# Fitting a helical minibinder to a restriction enzyme domain

A methionine sits in the middle of this binding site, on a helical face with a serine and an asparagine to one side and a valine and a tyrosine to the other. The target is a bacterial type I restriction enzyme endonuclease domain-containing protein, and the starting design was a 72-residue minibinder that met it with two helices.

Target sequence: MLRRDRRYRFALPPVFACNNVRYRQEQILKEKAFYDILVRVRDNHSFPYAEEKCITLAKEIAKLVNDKAQYADWSTRDDIKSQLNMDLTVLLYRNGYPPEWDEEVFEKVMEQAENFKKNENE

Starting binder: SEEELDEEDEEEIEREVERLMKQLEKKMEDAMKEIAEKFGLSDDERRREERKLERVMRKFLRKMLRKRRRRQ

The predicted pose of the binder on its target:
């Protein structure tokens, strides 16, 4: 008599699905890092900005960085950096983030984006 | 910080700022149209905000280009 094992898992992910999980985890880490930047700048300069707006804005910043930093040499290209700075400045304005701190936010975002690249070389 | 730059370097930086601002011109116009629609800005308010954005961008570009020259 054949025995049947009902504990067999059915959702053995394909290689593509495994890559999606790792990609999503990396994206969440990037979003968290940009969120922390927005909150720290907010708190250091003592202005009101809602936490849920920080979360939404951090996700949009991560999308901008992914789009512009897809090239290995992006951080040395003045045209890409100026475009990223413009897009970030507009994004912050549209979401009501005080414009006085845009430069500080951008510098911290750039630094964090470079740190993500460095850590990928393990 | 930037005391190592001479007058010729500063003139080249300003030329590069204008070149980069020209590349950003369409993007800035499109962004300001969207902002004006979202916030219901009058034409005067839109122009005032556009001038603010332009000043912010020029300040950033000068700082970026000066920092790059100092490091090289």
């Amino acid at each position: 008599m054949l025995r049947r094992d009902r504990r067999y898992r059915f959702a053995l992910p394909p290689v593509f699905a495994c890559n999606n999980v790792r990609y999503r985890q990396e994206q969440i880490l990037k979003e968290k890092a940009f969120y922390d930047i927005l909150v720290r700048v907010r708190d250091n300069h003592s202005f009101p900005y809602a936490e849920e707006k920080c979360i939404t804005l951090a996700k949009e910043i991560a999308k901008l960085v992914n789009d512009k930093a897809q090239y290995a040499d992006w951080s040395t290209r003045d045209d890409i950096k100026s475009q990223l700075n413009m897009d970030l400045t507009v994004l912050l304005y549209r979401n009501g983030y005080p414009p006085e701190w845009d430069e500080e936010v951008f510098e911290k975002v750039m630094e964090q984006a470079e740190n993500f690249k460095k850590n990928e070389n393990e | 910080s930037e005391e190592e730059l001479d007058e010729e370097d500063e003139e080249e930086i300003e030329r590069e700022v204008e070149r980069l601002m020209k590349q950003l011109e369409k993007k800035m116009e499109d962004a300001m149209k969207e902002i004006a629609e979202k916030f219901g800005l009058s034409d005067d308010e839109r122009r005032r905000e556009e001038r603010k954005l332009e000043r912010v961008m020029r300040k950033f570009l000068r700082k970026m280009l000066r920092k790059r020259r100092r490091r090289q």

All structures and binding changes here were computed by a predictive model, not measured. Each candidate was built on the running best and compared with it.

## M57→H

Predicted binding improved with M57→H, in the binder's second helix. Methionine had rested against the target's N85 and M86. Histidine kept both contacts and added hydrogen bonds to the target's S82 and N85, suggesting that a polar ring suited this partly polar patch. The replacement was carried forward.

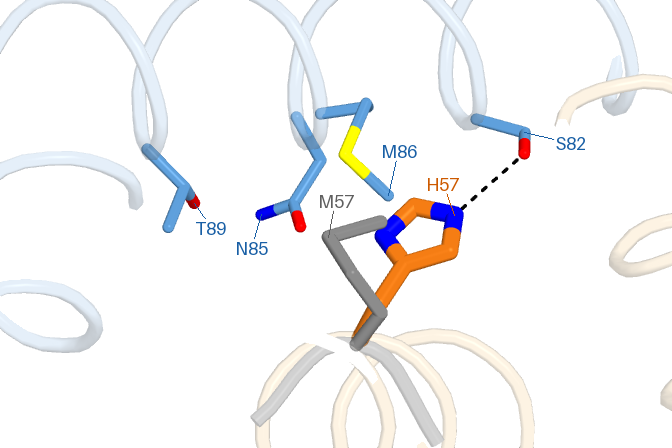
M57→H, with the old side chain in gray, the new one in orange, and target residues S82, N85, M86 and T89 in blue. Only one of the repeated predictions is pictured each time, with dashes for its possible hydrogen bonds; only those that persist from model to model count as bonds in the text.

## L24→M, L53→F, F60→M and K63→N

Together, L24→M, L53→F, F60→M and K63→N produced a large predicted loss. Binder position 60 lost its contact with the target's F106, while position 63 traded salt bridges to the target's E103 and E107 for a hydrogen bond to E103. Either could have mattered, but the effects could not be separated. None was kept.

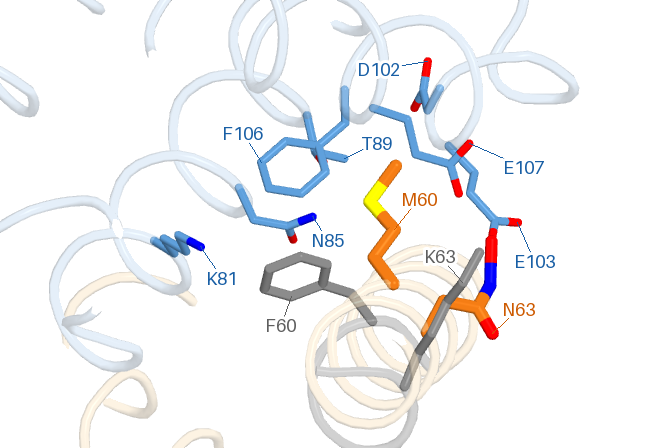
F60→M and K63→N near target residues N85, D102, E103, F106 and E107.

## L24→N

L24→N, in the first helix, ranked higher and became the running best. Leucine had lain against the target's S82, Q83 and M86. Asparagine still touched M86 and made a hydrogen bond to S82, so a small amide was probably a better partner for that hydroxyl than a hydrocarbon.

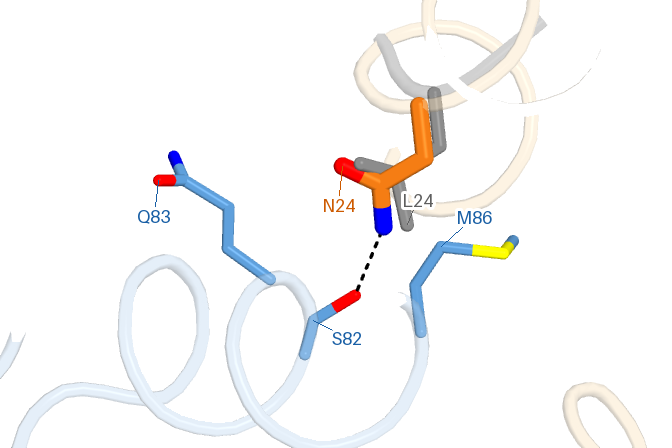
L24→N beside target residues S82, Q83 and M86.

## E34→P

Predicted binding was essentially unchanged by E34→P, which was not kept. Neither residue held a steady target contact from this first-helix position. Proline usually strains a helix, but no net penalty appeared here.

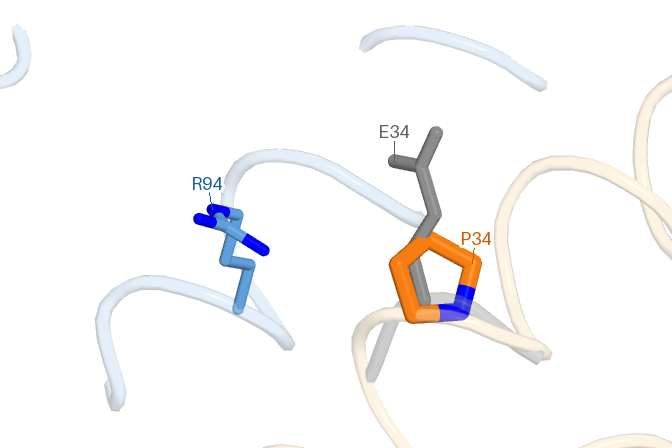
E34→P with the target's R94.

## I35→M

The first-helix replacement I35→M ranked lower and was dropped. Methionine retained isoleucine's contacts with the target's Y93 and R94 and also reached V90, so the contacts did not explain the loss. Holding a more flexible side chain in place may have carried a cost.

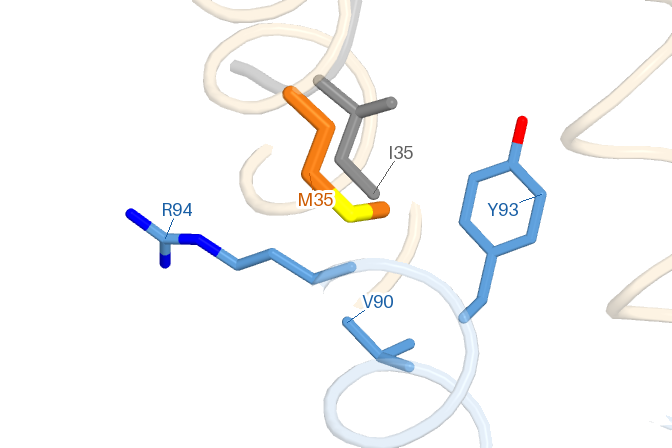
I35→M beside target residues V90, Y93 and R94.

## F60→L

F60→L, in the second helix, was predicted to destabilize the complex. Like phenylalanine, leucine touched the target's N85 and F106, and it added E103. The aromatic ring plausibly offered F106 a broader, better-matched surface. Phenylalanine stayed.

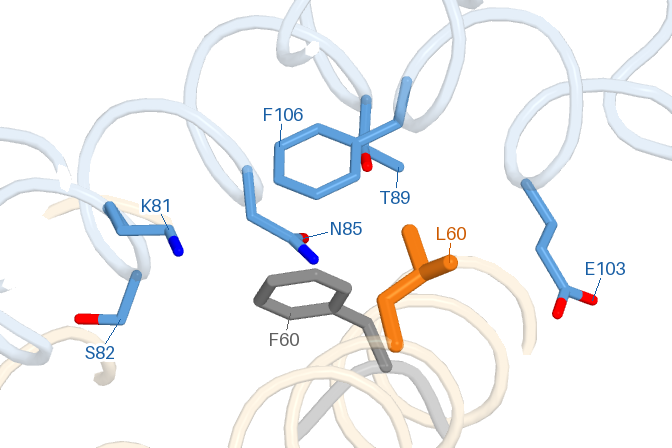
F60→L among target residues including N85, E103 and F106.

## Q23→N

The candidate carrying Q23→N ranked about level with the running best and was set aside. This first-helix glutamine had only grazed the target's D79, and the shorter asparagine made no lasting contact, so there was apparently little to lose.

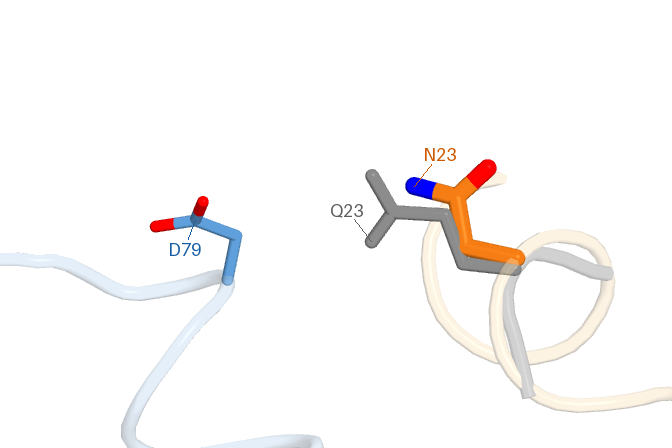
Q23→N near the target's D79.

## E25→Q, F39→M, K52→R and R68→K

A predicted gain followed E25→Q, F39→M, K52→R and R68→K, and all four entered the running best. Where lysine had lacked a steady partner, binder R52 lay against the target's P99 and formed a salt bridge with E100. Binder K68 preserved the salt bridge to the target's D78 but lost arginine's hydrogen bond to the T76 backbone. Positions 25 and 39 had little or no target contact before or after. Arginine's longer reach at 52 was a plausible contributor, though this candidate did not isolate it.

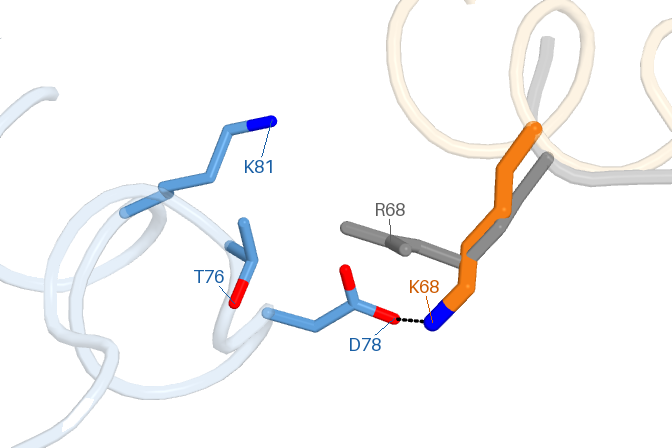
R68→K with target residues T76, D78 and K81.

## N24→F, L53→A, K67→P and K68→N

Predicted binding was sharply reduced by N24→F, L53→A, K67→P and K68→N, and the set was discarded. Binder L53 had nestled among the target's T89, V90, Y93 and P99, whereas alanine reached only Y93. Position 24 lost its hydrogen bond to the target's S82, and position 68 its salt bridge to D78. Binder P67 made no steady contact but may have disturbed its helix.

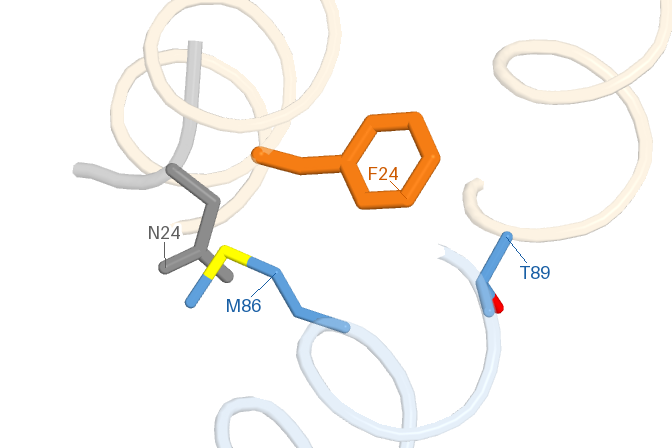
N24→F near target residues M86 and T89, with the old binder laid onto the new pose.

## E49→Y, L53→V, H57→L and F60→W

The second-helix combination of E49→Y, L53→V, H57→L and F60→W ranked far worse and was not adopted. Valine only brushed the target, and leucine could not reproduce histidine's hydrogen bond to the target's N85. Binder Y49 and W60 picked up contacts with the target's V90 and K81 respectively, but any benefit was apparently outweighed.

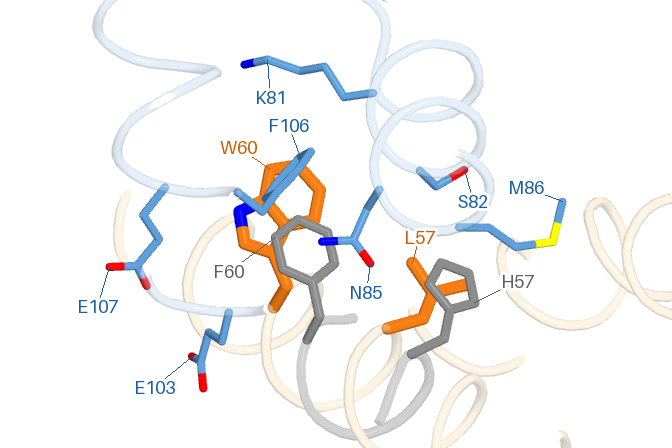
F60→W and H57→L among target residues including K81, S82, N85 and F106.

## N24→Y, L53→I, L65→F and K68→R

With N24→Y, L53→I, L65→F and K68→R, the predicted loss was large, and the running best stood. Tyrosine touched the target's Q83 instead of S82 and M86. Isoleucine held the target's T89 and V90 but missed Y93 and P99, hinting that branching mattered as well as size. Binder F65 still only skimmed the target's D78, and R68 maintained the salt bridge to it.

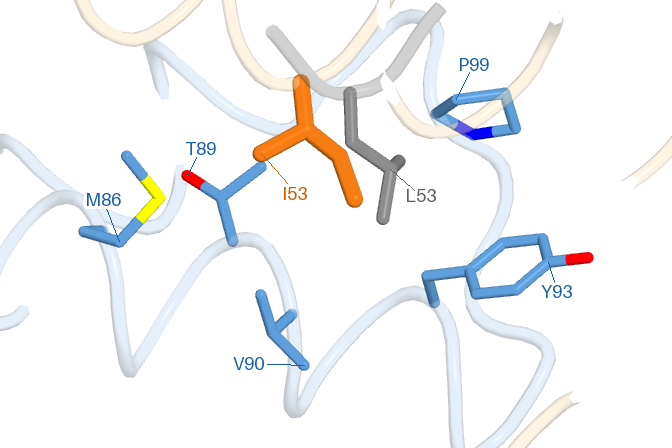
L53→I with target residues M86, T89, V90, Y93 and P99.

## L20→F, L53→K, F60→L and M64→F

Combining L20→F, L53→K, F60→L and M64→F gave a candidate that ranked far lower and was dropped. The model could not place it reliably, so its contacts were unknown. F60→L had already been unfavorable alone, and a charge in the largely nonpolar seat of binder L53 may have added to the cost.

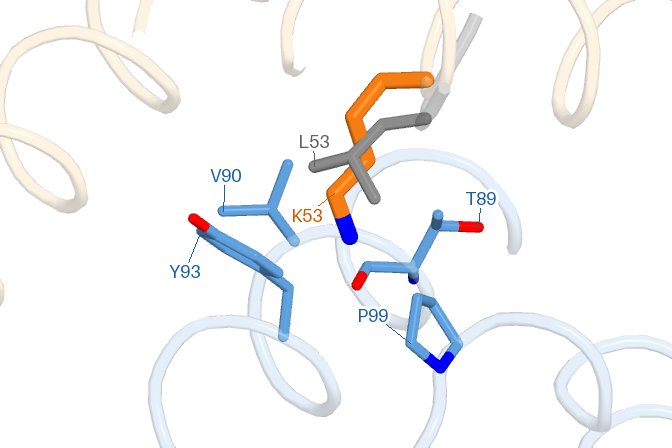
L53→K near target residues T89, V90, Y93 and P99, with the variant laid onto the earlier design's pose.

## H57→Q

On its own, H57→Q was predicted to destabilize the complex greatly. Glutamine touched the target's M86 and hydrogen-bonded to the S82 backbone, but lost both the packing and the hydrogen bond with N85. Polarity alone seemed insufficient without the ring's shape, and histidine was retained.

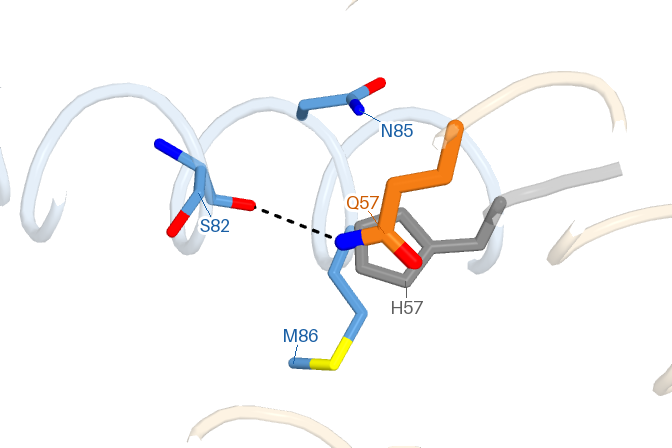
H57→Q beside target residues S82, N85 and M86.

## E54→K

Reversing a charge with E54→K left predicted binding about the same. Neither side chain steadily engaged the target from this second-helix position, which probably explains the indifference. Glutamate remained.

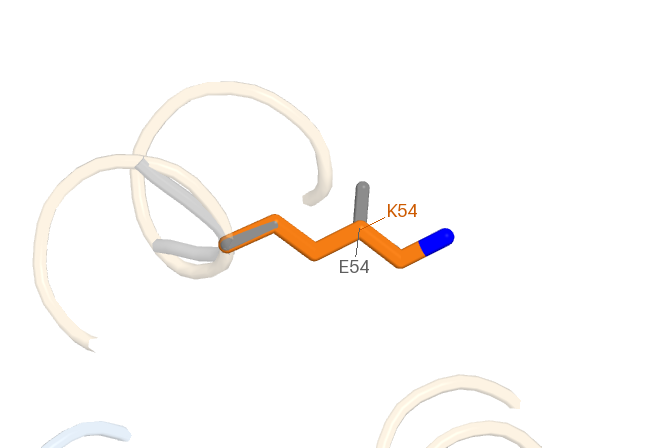
E54→K, with no target residue close enough to be drawn.

## I13→V, N24→L, R52→K and H57→M

I13→V, N24→L, R52→K and H57→M brought a steep predicted loss and were not kept. Position 13 stayed out of contact. The other replacements restored starting residues, removing the hydrogen bonds to the target's S82 and N85 and the salt bridge to E100. The result was consistent with those polar links mattering collectively.

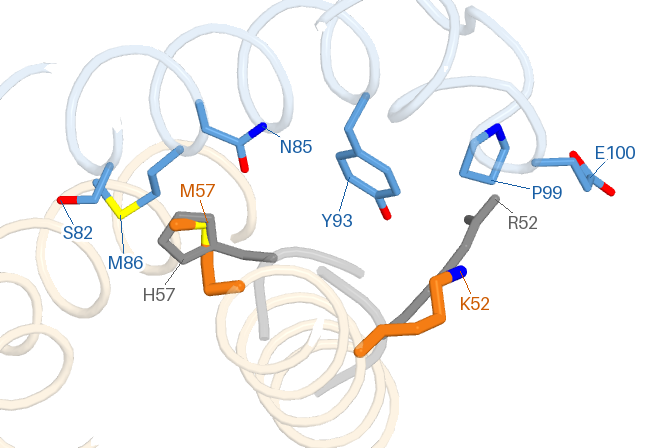
H57→M and R52→K with target residues S82, N85, M86, Y93, P99 and E100.

## R52→V

Predicted binding was reduced by R52→V, so arginine stayed. The short, uncharged valine reached neither P99 nor E100 on the target. Made alone, this replacement supported a contribution from arginine, whether through packing, charge or both.

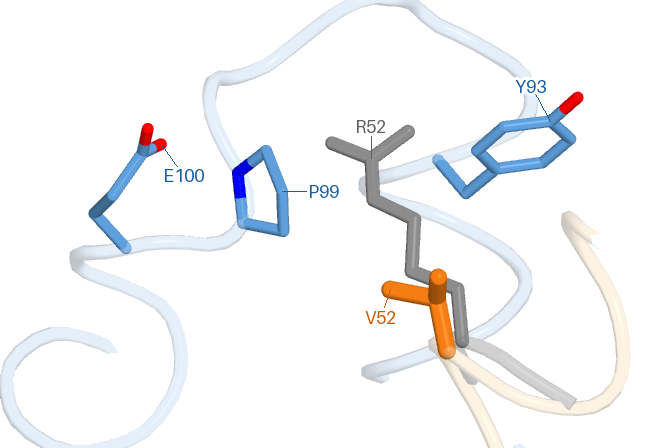
R52→V near target residues Y93, P99 and E100.

## The final design

The best design overall carried L24→N, E25→Q, F39→M, K52→R, M57→H and R68→K. It ranked far higher than the start, and its interface was predicted with confidence.

Final binder: SEEELDEEDEEEIEREVERLMKQNQKKMEDAMKEIAEKMGLSDDERRREERRLERVHRKFLRKMLRKKRRRQ

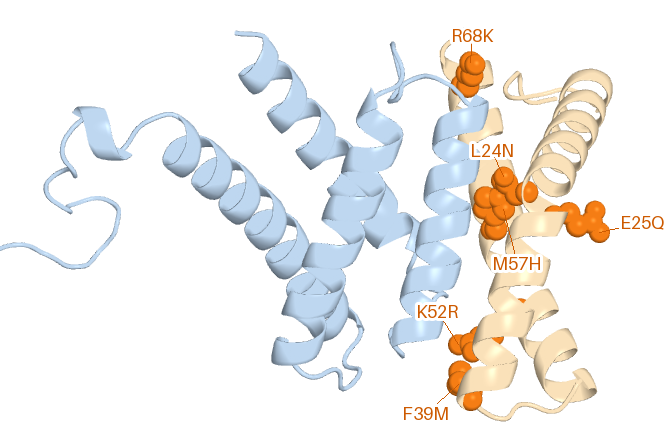
The final complex, with the target in pale blue, the binder in pale orange, and side chains that differ from the start as orange spheres.

## What this target wants from a binder

Around the target's S82, N85 and M86, the predictions favored side chains that both pack and hydrogen-bond: asparagine at binder position 24 and histidine at 57. Nonpolar contacts flanked them, with binder L53 against the target's T89, V90, Y93 and P99, binder I35 against Y93 and R94, and the ring of binder F60 against F106. Arginine at 52 was favored for reaching the target's E100, while binder K27, K63 and K68 paired with the target's D87, E103 and D78, although those lysines were never tested singly.

The predictions argued against glutamine or methionine at 57, leucine at 24 or 60, methionine at 35 and valine at 52. Every candidate that replaced L53 or put an aromatic residue at 24 ranked far worse, though always with other replacements present. Single changes at 23, 34 and 54, which had little or no target contact, made no clear predicted difference.